# Shaping a minibinder for a helix-turn-helix domain protein

The surface this binder covers is a largely hydrophobic patch, formed by helices and loops toward the C-terminal end of a helix-turn-helix domain protein from Roseobacteraceae. The binder is a helical protein of 78 residues.

Target sequence: MKRLSTLRTHAAALAGLPSLSQTQISNRWQLHSDTVRRVLREYSIRPAPGPWKRPCYAITDVWRVEGVPHAEMLDQDQHPALLEPLLTGKDLAEELGCVPATIRNYARDNIIPSLRIGGSIRFRKNQIEGLFDVA

Starting binder: MSERRARALFKRAAFLGRAAEVYLEDGGATLSQRAALARILQDLLRDLAALPDDDRPRRRRIRRAFRRVRDVIRRLAR

A model of the two together, with the target as the first chain:
């Protein structure tokens, strides 16, 4: 009996994942387009091949910037959490009833999980929501 | 607005208490991270103790939150 797990390929693991335009990345990261272009250059990220009129970028490259460098090695059921919109420090501050500087201090001291994109602090929704589940 | 302030403090206490519990479960927190969490949680204890406890349900909720935060601080100190 052959082991089917040895027949899986990198391409099959990523099938069905989206590509994002620069505007969609700007909306996701909540950063100005100039900052998005600079960040993509810093990571040497080029547009994915495809039929689009404008350049589009593989979500796996976007996730690499977000601190997930090998999404193809993750189980496919982990991908939906990575697709969720990011949160800002302002979002958390509003929810917790504190000022944004407090959230920045928590992230700076590694008290809560965070990520940096272009010098800005962002948060993964699934990591942060788990901190509220007890309530 | 006393109720709004209290609700925000309860949310922050639960949120940071859970963050500390995650670090304790992982076992990978540095001494610096543990100290920073403990300091912030001690400030929250002070703020919780300062809330007006003008009715029995409010007083009970304050005491529960206070005890949970204190217990997490003690675990961080081990």

All structures and binding outcomes here come from computation, and none has been measured in a laboratory.

At the start, the binder's first helix lays Arg12, Phe15, Leu16, Arg18, Ala19 and Tyr23 against the target, while its second contributes Gln33, Leu37 and Ile40. Each design makes one swap in the parent, meaning the best binder so far, and is compared with it.

## Design 1: Tyr23His

Q: How does the Tyr23His variant stack up against the parent on binding?

A: It is predicted to come out ahead. Tyr23, in the first helix, rests against the target's Asn110 and Ile111 and hydrogen-bonds to the Asn110 backbone. Histidine gives up that packing but bonds to the backbone of both residues, while the binder's Gln33 loses its own packing against Asn110. The smaller ring, with its polar nitrogens, may suit this loop's backbone better. This design becomes the parent.

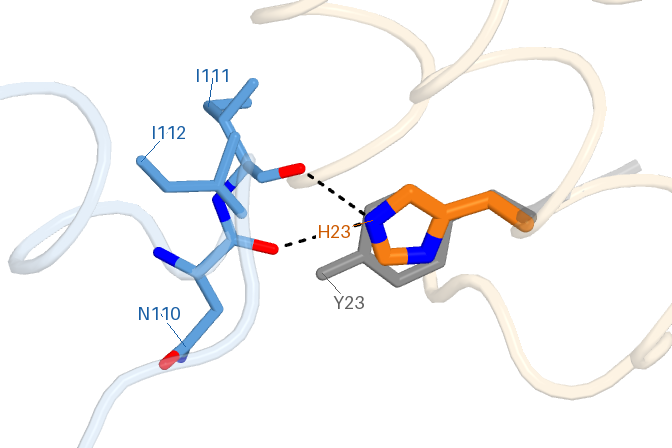
Tyr23His beside the target's Asn110, Ile111 and Ile112, with the old side chain in gray, the new one in orange and target residues in blue. The close-ups each come from a single predicted structure, whose polar contacts are dashed; the text counts only contacts that most of the models share.

## Design 2: Ile62Val

Q: If I introduce Ile62Val, does binding go down?

A: No, predicted binding holds steady. Position 62 lies in the binder's third helix, and neither isoleucine nor valine keeps up any contact with the target. Trimming a methyl group here seems to matter little, and the parent stays.

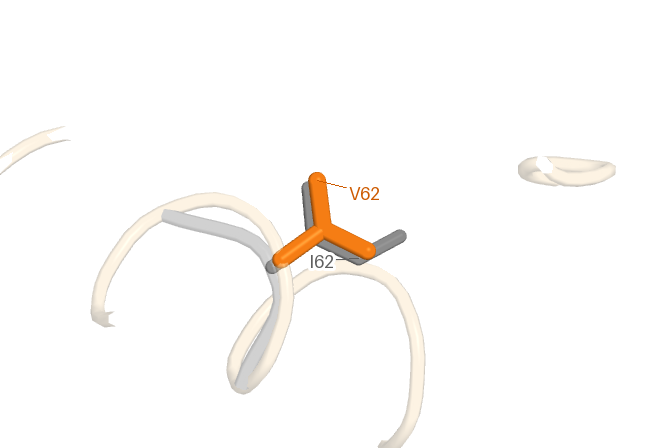
Ile62Val, with no target residue near enough to be shown.

## Design 3: Leu16Arg

Q: What would you anticipate for binding if you tried Leu16Arg?

A: A large decline is predicted. Leu16, in the first helix, leans on the target's Tyr106. With arginine, no reliable bound arrangement emerges, so there are no new contacts to read. A long, charged side chain probably fits poorly where a compact hydrocarbon meets the aromatic ring. Leucine is kept.

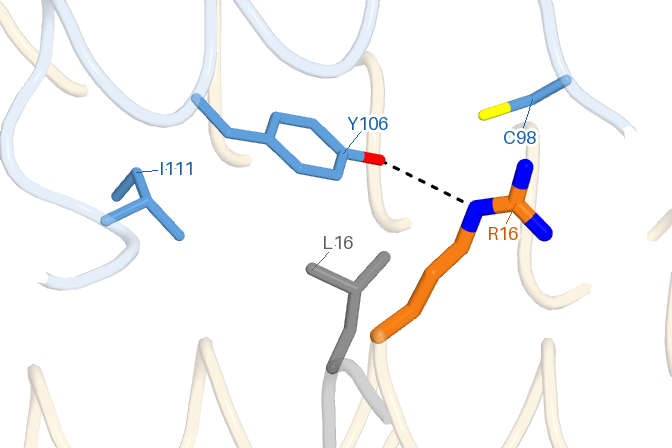
Leu16Arg with the target's Cys98, Tyr106 and Ile111.

## Design 4: Leu37Glu

Q: In which direction does Leu37Glu shift affinity for the target?

A: Sharply downward, according to the prediction. Leu37 reaches from the second helix to the target's Ile111, and the glutamate variant cannot be placed on the target with any certainty. A carboxylate pressed against isoleucine would shed water without gaining a polar partner, which may explain the loss. The swap is dropped.

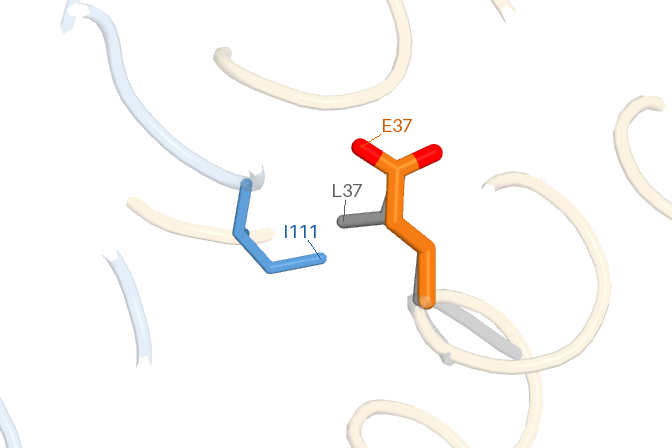
Leu37Glu near the target's Ile111, with the variant superimposed on the parent's bound position.

## Design 5: Phe15Leu

Q: What consequence does Phe15Leu have for binding?

A: Predicted binding becomes weaker. Phe15, in the first helix, nestles among the target's Leu96, Ile112, Leu131 and Phe132. Leucine reaches the same residues but presumably fills the space less fully. Elsewhere, the binder's Ala8 and Lys11 come to touch the target's Leu96 and Glu95 respectively, while Gln33 loses its hydrogen bond to the Asn110 backbone. Phenylalanine stays.

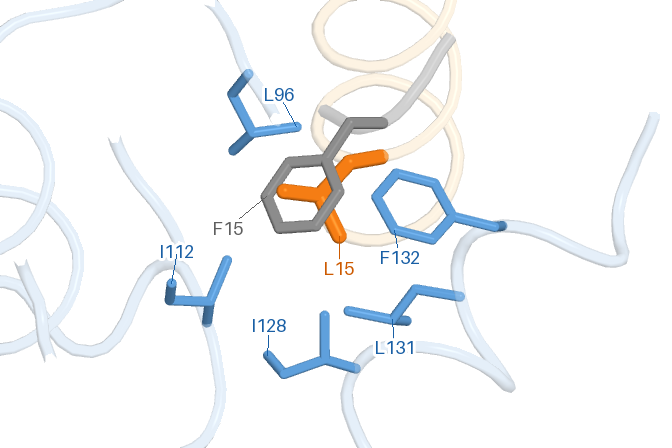
Phe15Leu among the target's Leu96, Ile112, Ile128, Leu131 and Phe132.

## Design 6: Leu16Lys

Q: Where does the Leu16Lys variant stand relative to the parent?

A: Far behind it in predicted binding. Leucine's contact with the target's Tyr106 gives way to a complex too uncertain to interpret. Lysine has a long hydrocarbon stem but, like arginine, ends in a positive charge. Together, these results suggest that this spot tolerates long, charged side chains badly. The parent is unchanged.

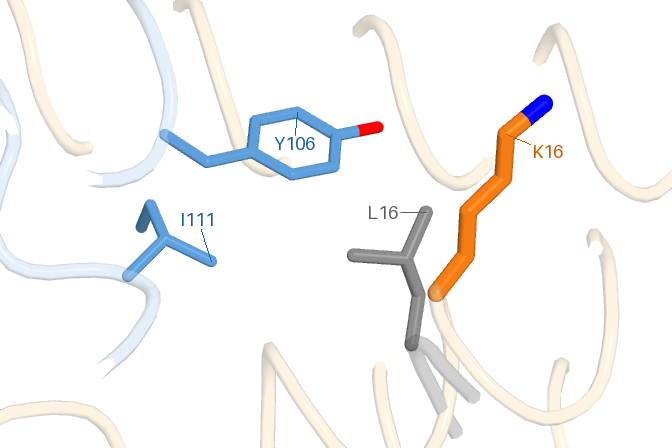
Leu16Lys beside the target's Tyr106 and Ile111.

## Design 7: Ala14Gly

Q: Does binding drop if I introduce Ala14Gly?

A: No, it is expected to stay about the same. Ala14, in the first helix, only grazes the target's Leu131, and glycine does likewise. Glycine generally makes helices less stable, but no clear cost shows here, and the lost methyl group apparently adds little to the interface. The swap is not carried forward.

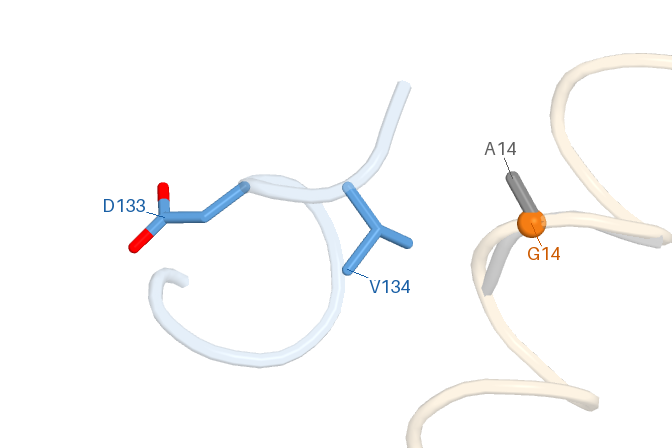
Ala14Gly near the target's Asp133 and Val134.

## Design 8: Phe15Tyr

Q: If you tried Phe15Tyr, what outcome would you anticipate?

A: A steep decline in predicted binding. Tyrosine adds only a hydroxyl to the ring that sits among the target's Leu96, Ile112, Leu131 and Phe132, yet the variant finds no dependable way to dock. The hydroxyl may crowd this pocket or be stranded without a hydrogen-bond partner. Taken with the leucine result, this points to a site that prefers a large, wholly nonpolar side chain. Phe15 remains.

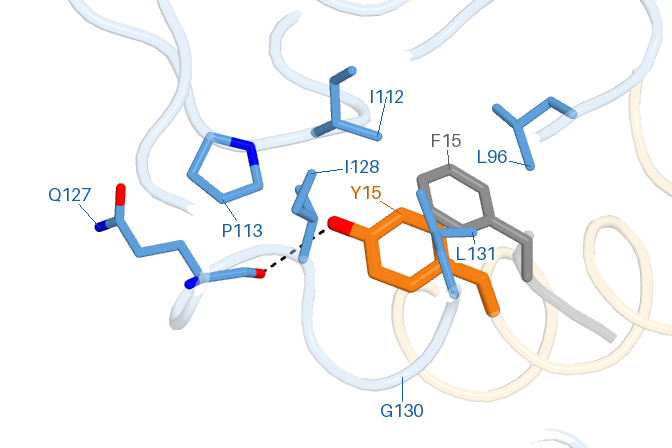
Phe15Tyr with surrounding target residues, including Leu96, Ile112, Ile128 and Leu131.

## Design 9: Arg12Tyr

Q: Which way does Arg12Tyr move affinity?

A: Downward; affinity likely drops a long way. In the parent, Arg12 of the first helix lies along the target's Leu96 and Cys98. The tyrosine variant yields no trustworthy model of the complex. One possible reason is that a broad, rigid ring cannot follow this surface as a flexible chain can. The parent stands.

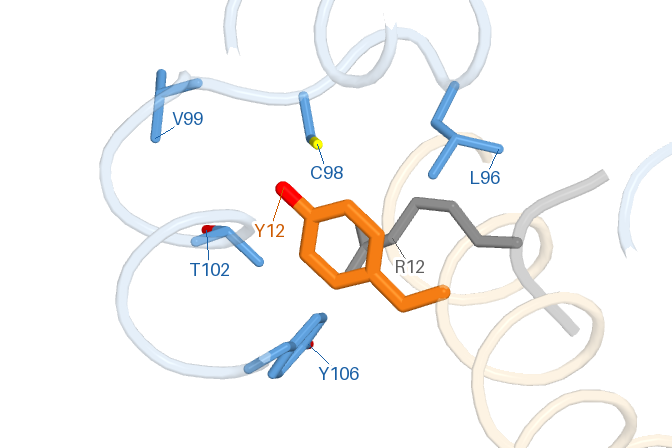
Arg12Tyr near the target's Leu96, Cys98 and Tyr106.

## Design 10: Arg68His

Q: What does Arg68His do to binding?

A: Essentially nothing, by the prediction. Arg68, in the third helix, just brushes the target's Asp133, and histidine has no lasting contact. The binder's Lys11 also picks up a contact with the target's Glu95. Despite their opposite charges, Arg68 and Asp133 seem to contribute little as a pair. The swap is set aside.

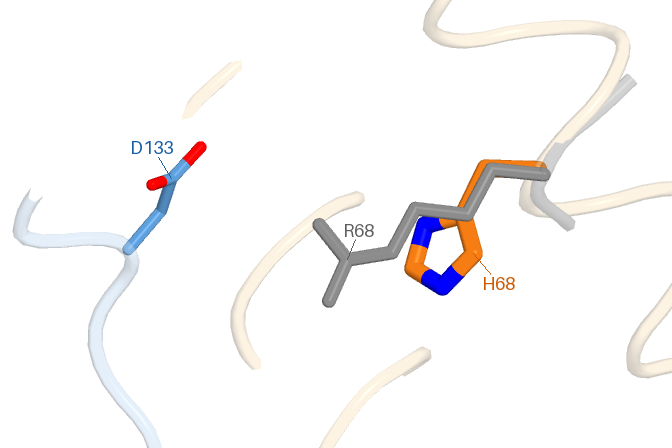
Arg68His and the target's Asp133.

## Design 11: Ala77Arg

Q: How does the Ala77Arg variant compare with the parent?

A: The two are roughly level in predicted binding. Position 77 is at the end of the third helix, where neither side chain engages the target consistently. The binder's Lys11 again touches the target's Glu95, with no evident benefit. The added charge probably just faces solvent, and the parent is retained.

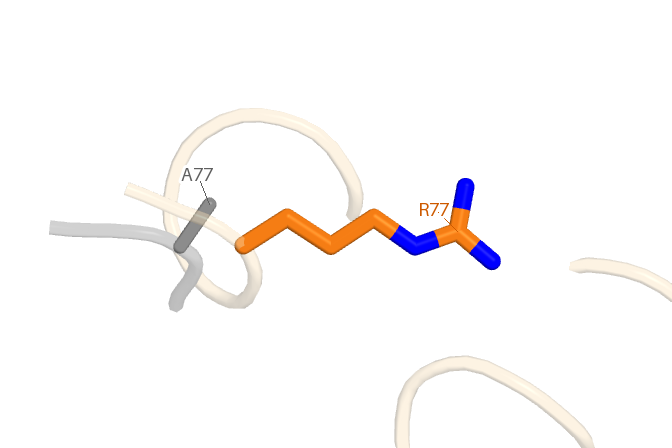
Ala77Arg, with no target residue close enough to draw.

## Design 12: Arg18Val

Q: If I make the Arg18Val swap, does binding go down?

A: Yes, predicted binding drops. Arg18, in the first helix, lies against the target's Leu131. Valine keeps that contact, and the binder's Ala36 gains one with the target's Asp109, so the contacts alone do not explain the decline. Arginine's long stem may cover Leu131 better, and valine is less suited to a helix. Arg18 is kept.

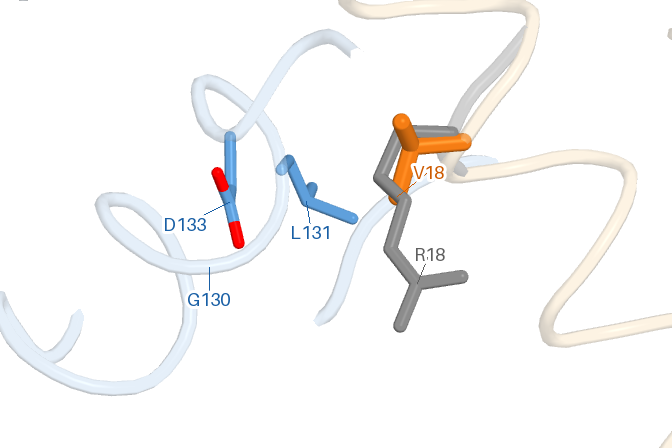
Arg18Val beside the target's Gly130, Leu131 and Asp133.

## Design 13: Leu16Ile

Q: What outcome would you expect from Leu16Ile?

A: An improvement in predicted binding. Both side chains rest against the target's Tyr106, so no new partner accounts for the gain. Isoleucine keeps the compact, uncharged character that arginine and lysine lack, and branching closer to the backbone may give it a snugger fit against the ring. This design, carrying His23 and Ile16, becomes the parent.

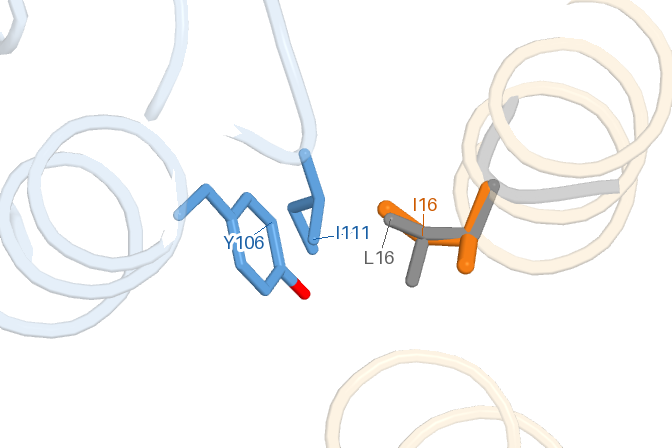
Leu16Ile next to the target's Tyr106 and Ile111.

## Design 14: Gln33Ile

Q: In which direction does Gln33Ile push affinity?

A: Downward, with a large loss predicted. Gln33, in the second helix, hydrogen-bonds to the backbone of the target's Asn110. Isoleucine's side chain cannot make that bond and instead touches the target's Ile111, while the binder's Leu37 loses its hold on that residue. The binder's Lys11 gains a hydrogen bond to the target's Glu95 backbone. It appears that glutamine helps seat the second helix in a way the new contacts cannot replace. Gln33 stays.

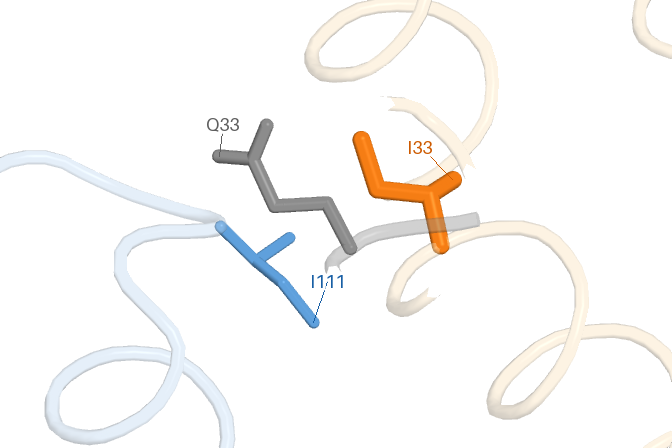
Gln33Ile near the target's Ile111, with the parent superimposed on the variant's bound position.

## Design 15: Ile62Val

Q: What consequence does Ile62Val have now that the parent carries Ile16?

A: Virtually none; predicted binding is about the same. As before, neither residue at this third-helix position maintains a contact with the target. The site seems indifferent to this small trim in either background, and the parent keeps isoleucine.

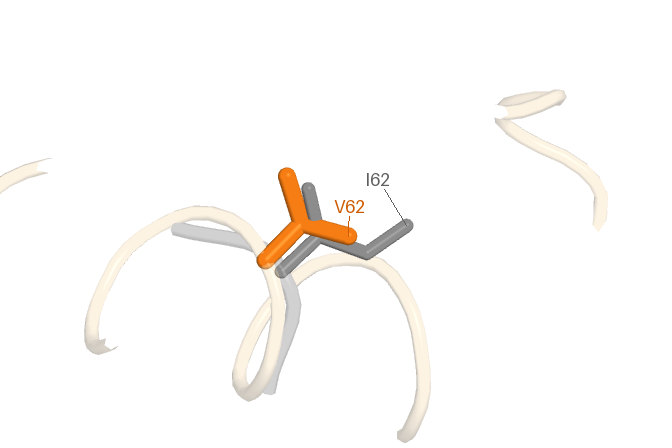
Ile62Val in the Ile16 background, with no target residue within drawing range.

## Design 16: Arg12Gln

Q: How does the Arg12Gln variant measure up against the parent?

A: It is ahead in predicted binding. In this parent, Arg12 touches only the target's Cys98. Glutamine instead lies against Leu96 and hydrogen-bonds to its backbone. Nearby, the binder's Ala8 meets the target's Gly97, and Lys11 bonds to the Glu95 backbone. Shorter than arginine and more flexible than tyrosine, glutamine may let this part of the first helix settle closer. The swap is carried forward.

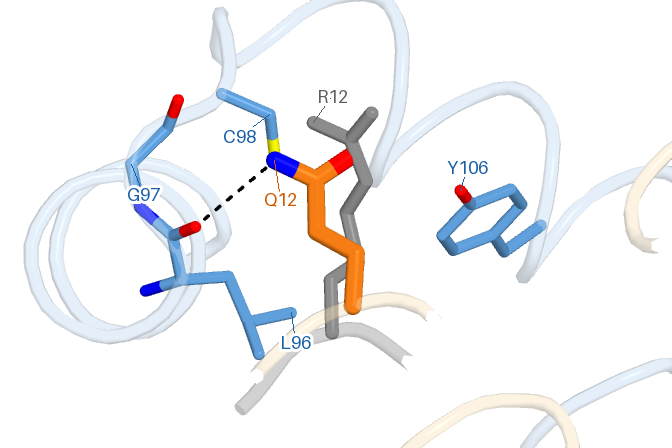
Arg12Gln with the target's Leu96, Gly97, Cys98 and Tyr106.

## The resulting binder

The best design overall combines Tyr23His, Leu16Ile and Arg12Gln. It is predicted to bind far better than the starting binder, and its interface is modelled with confidence.

Final binder: MSERRARALFKQAAFIGRAAEVHLEDGGATLSQRAALARILQDLLRDLAALPDDDRPRRRRIRRAFRRVRDVIRRLAR

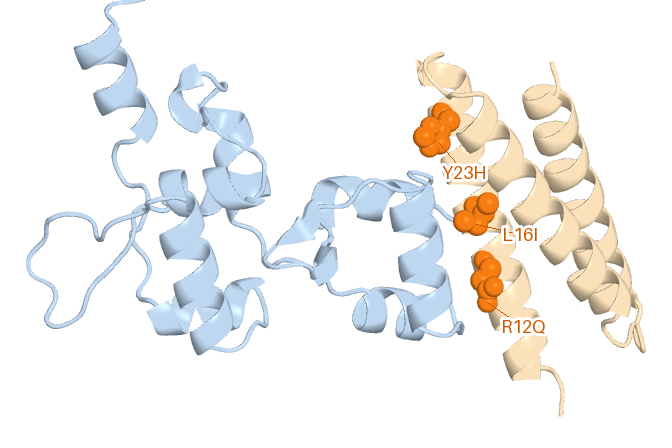
The whole final complex, with the target in pale blue, the binder in pale orange and the side chains that differ from the start as orange spheres.

## What this target wants from a binder

The predictions favor a nonpolar center. Binder position 15 does best with phenylalanine among the target's Leu96, Ile112, Leu131 and Phe132, and position 16 with isoleucine against Tyr106. Leu37 covers the target's Ile111, and Arg18 is preferred to valine beside Leu131. The binder's Ala19 and Ile40 add further packing, though neither is varied here.

Around that center, the predictions favor polar side chains that reach the target's backbone: Gln12 to Leu96, His23 to Ile111 and Gln33 to Asn110. The binder's Lys11 also forms a salt bridge with the target's Glu95 in the final model, but its contribution is untested.

They argue against charged residues like those tried at 16 and 37, tyrosine at 12 or 15, leucine at 15, and isoleucine in place of Gln33. The swaps at 14, 62, 68 and 77, which have little or no contact with the target, leave predicted binding about where it is.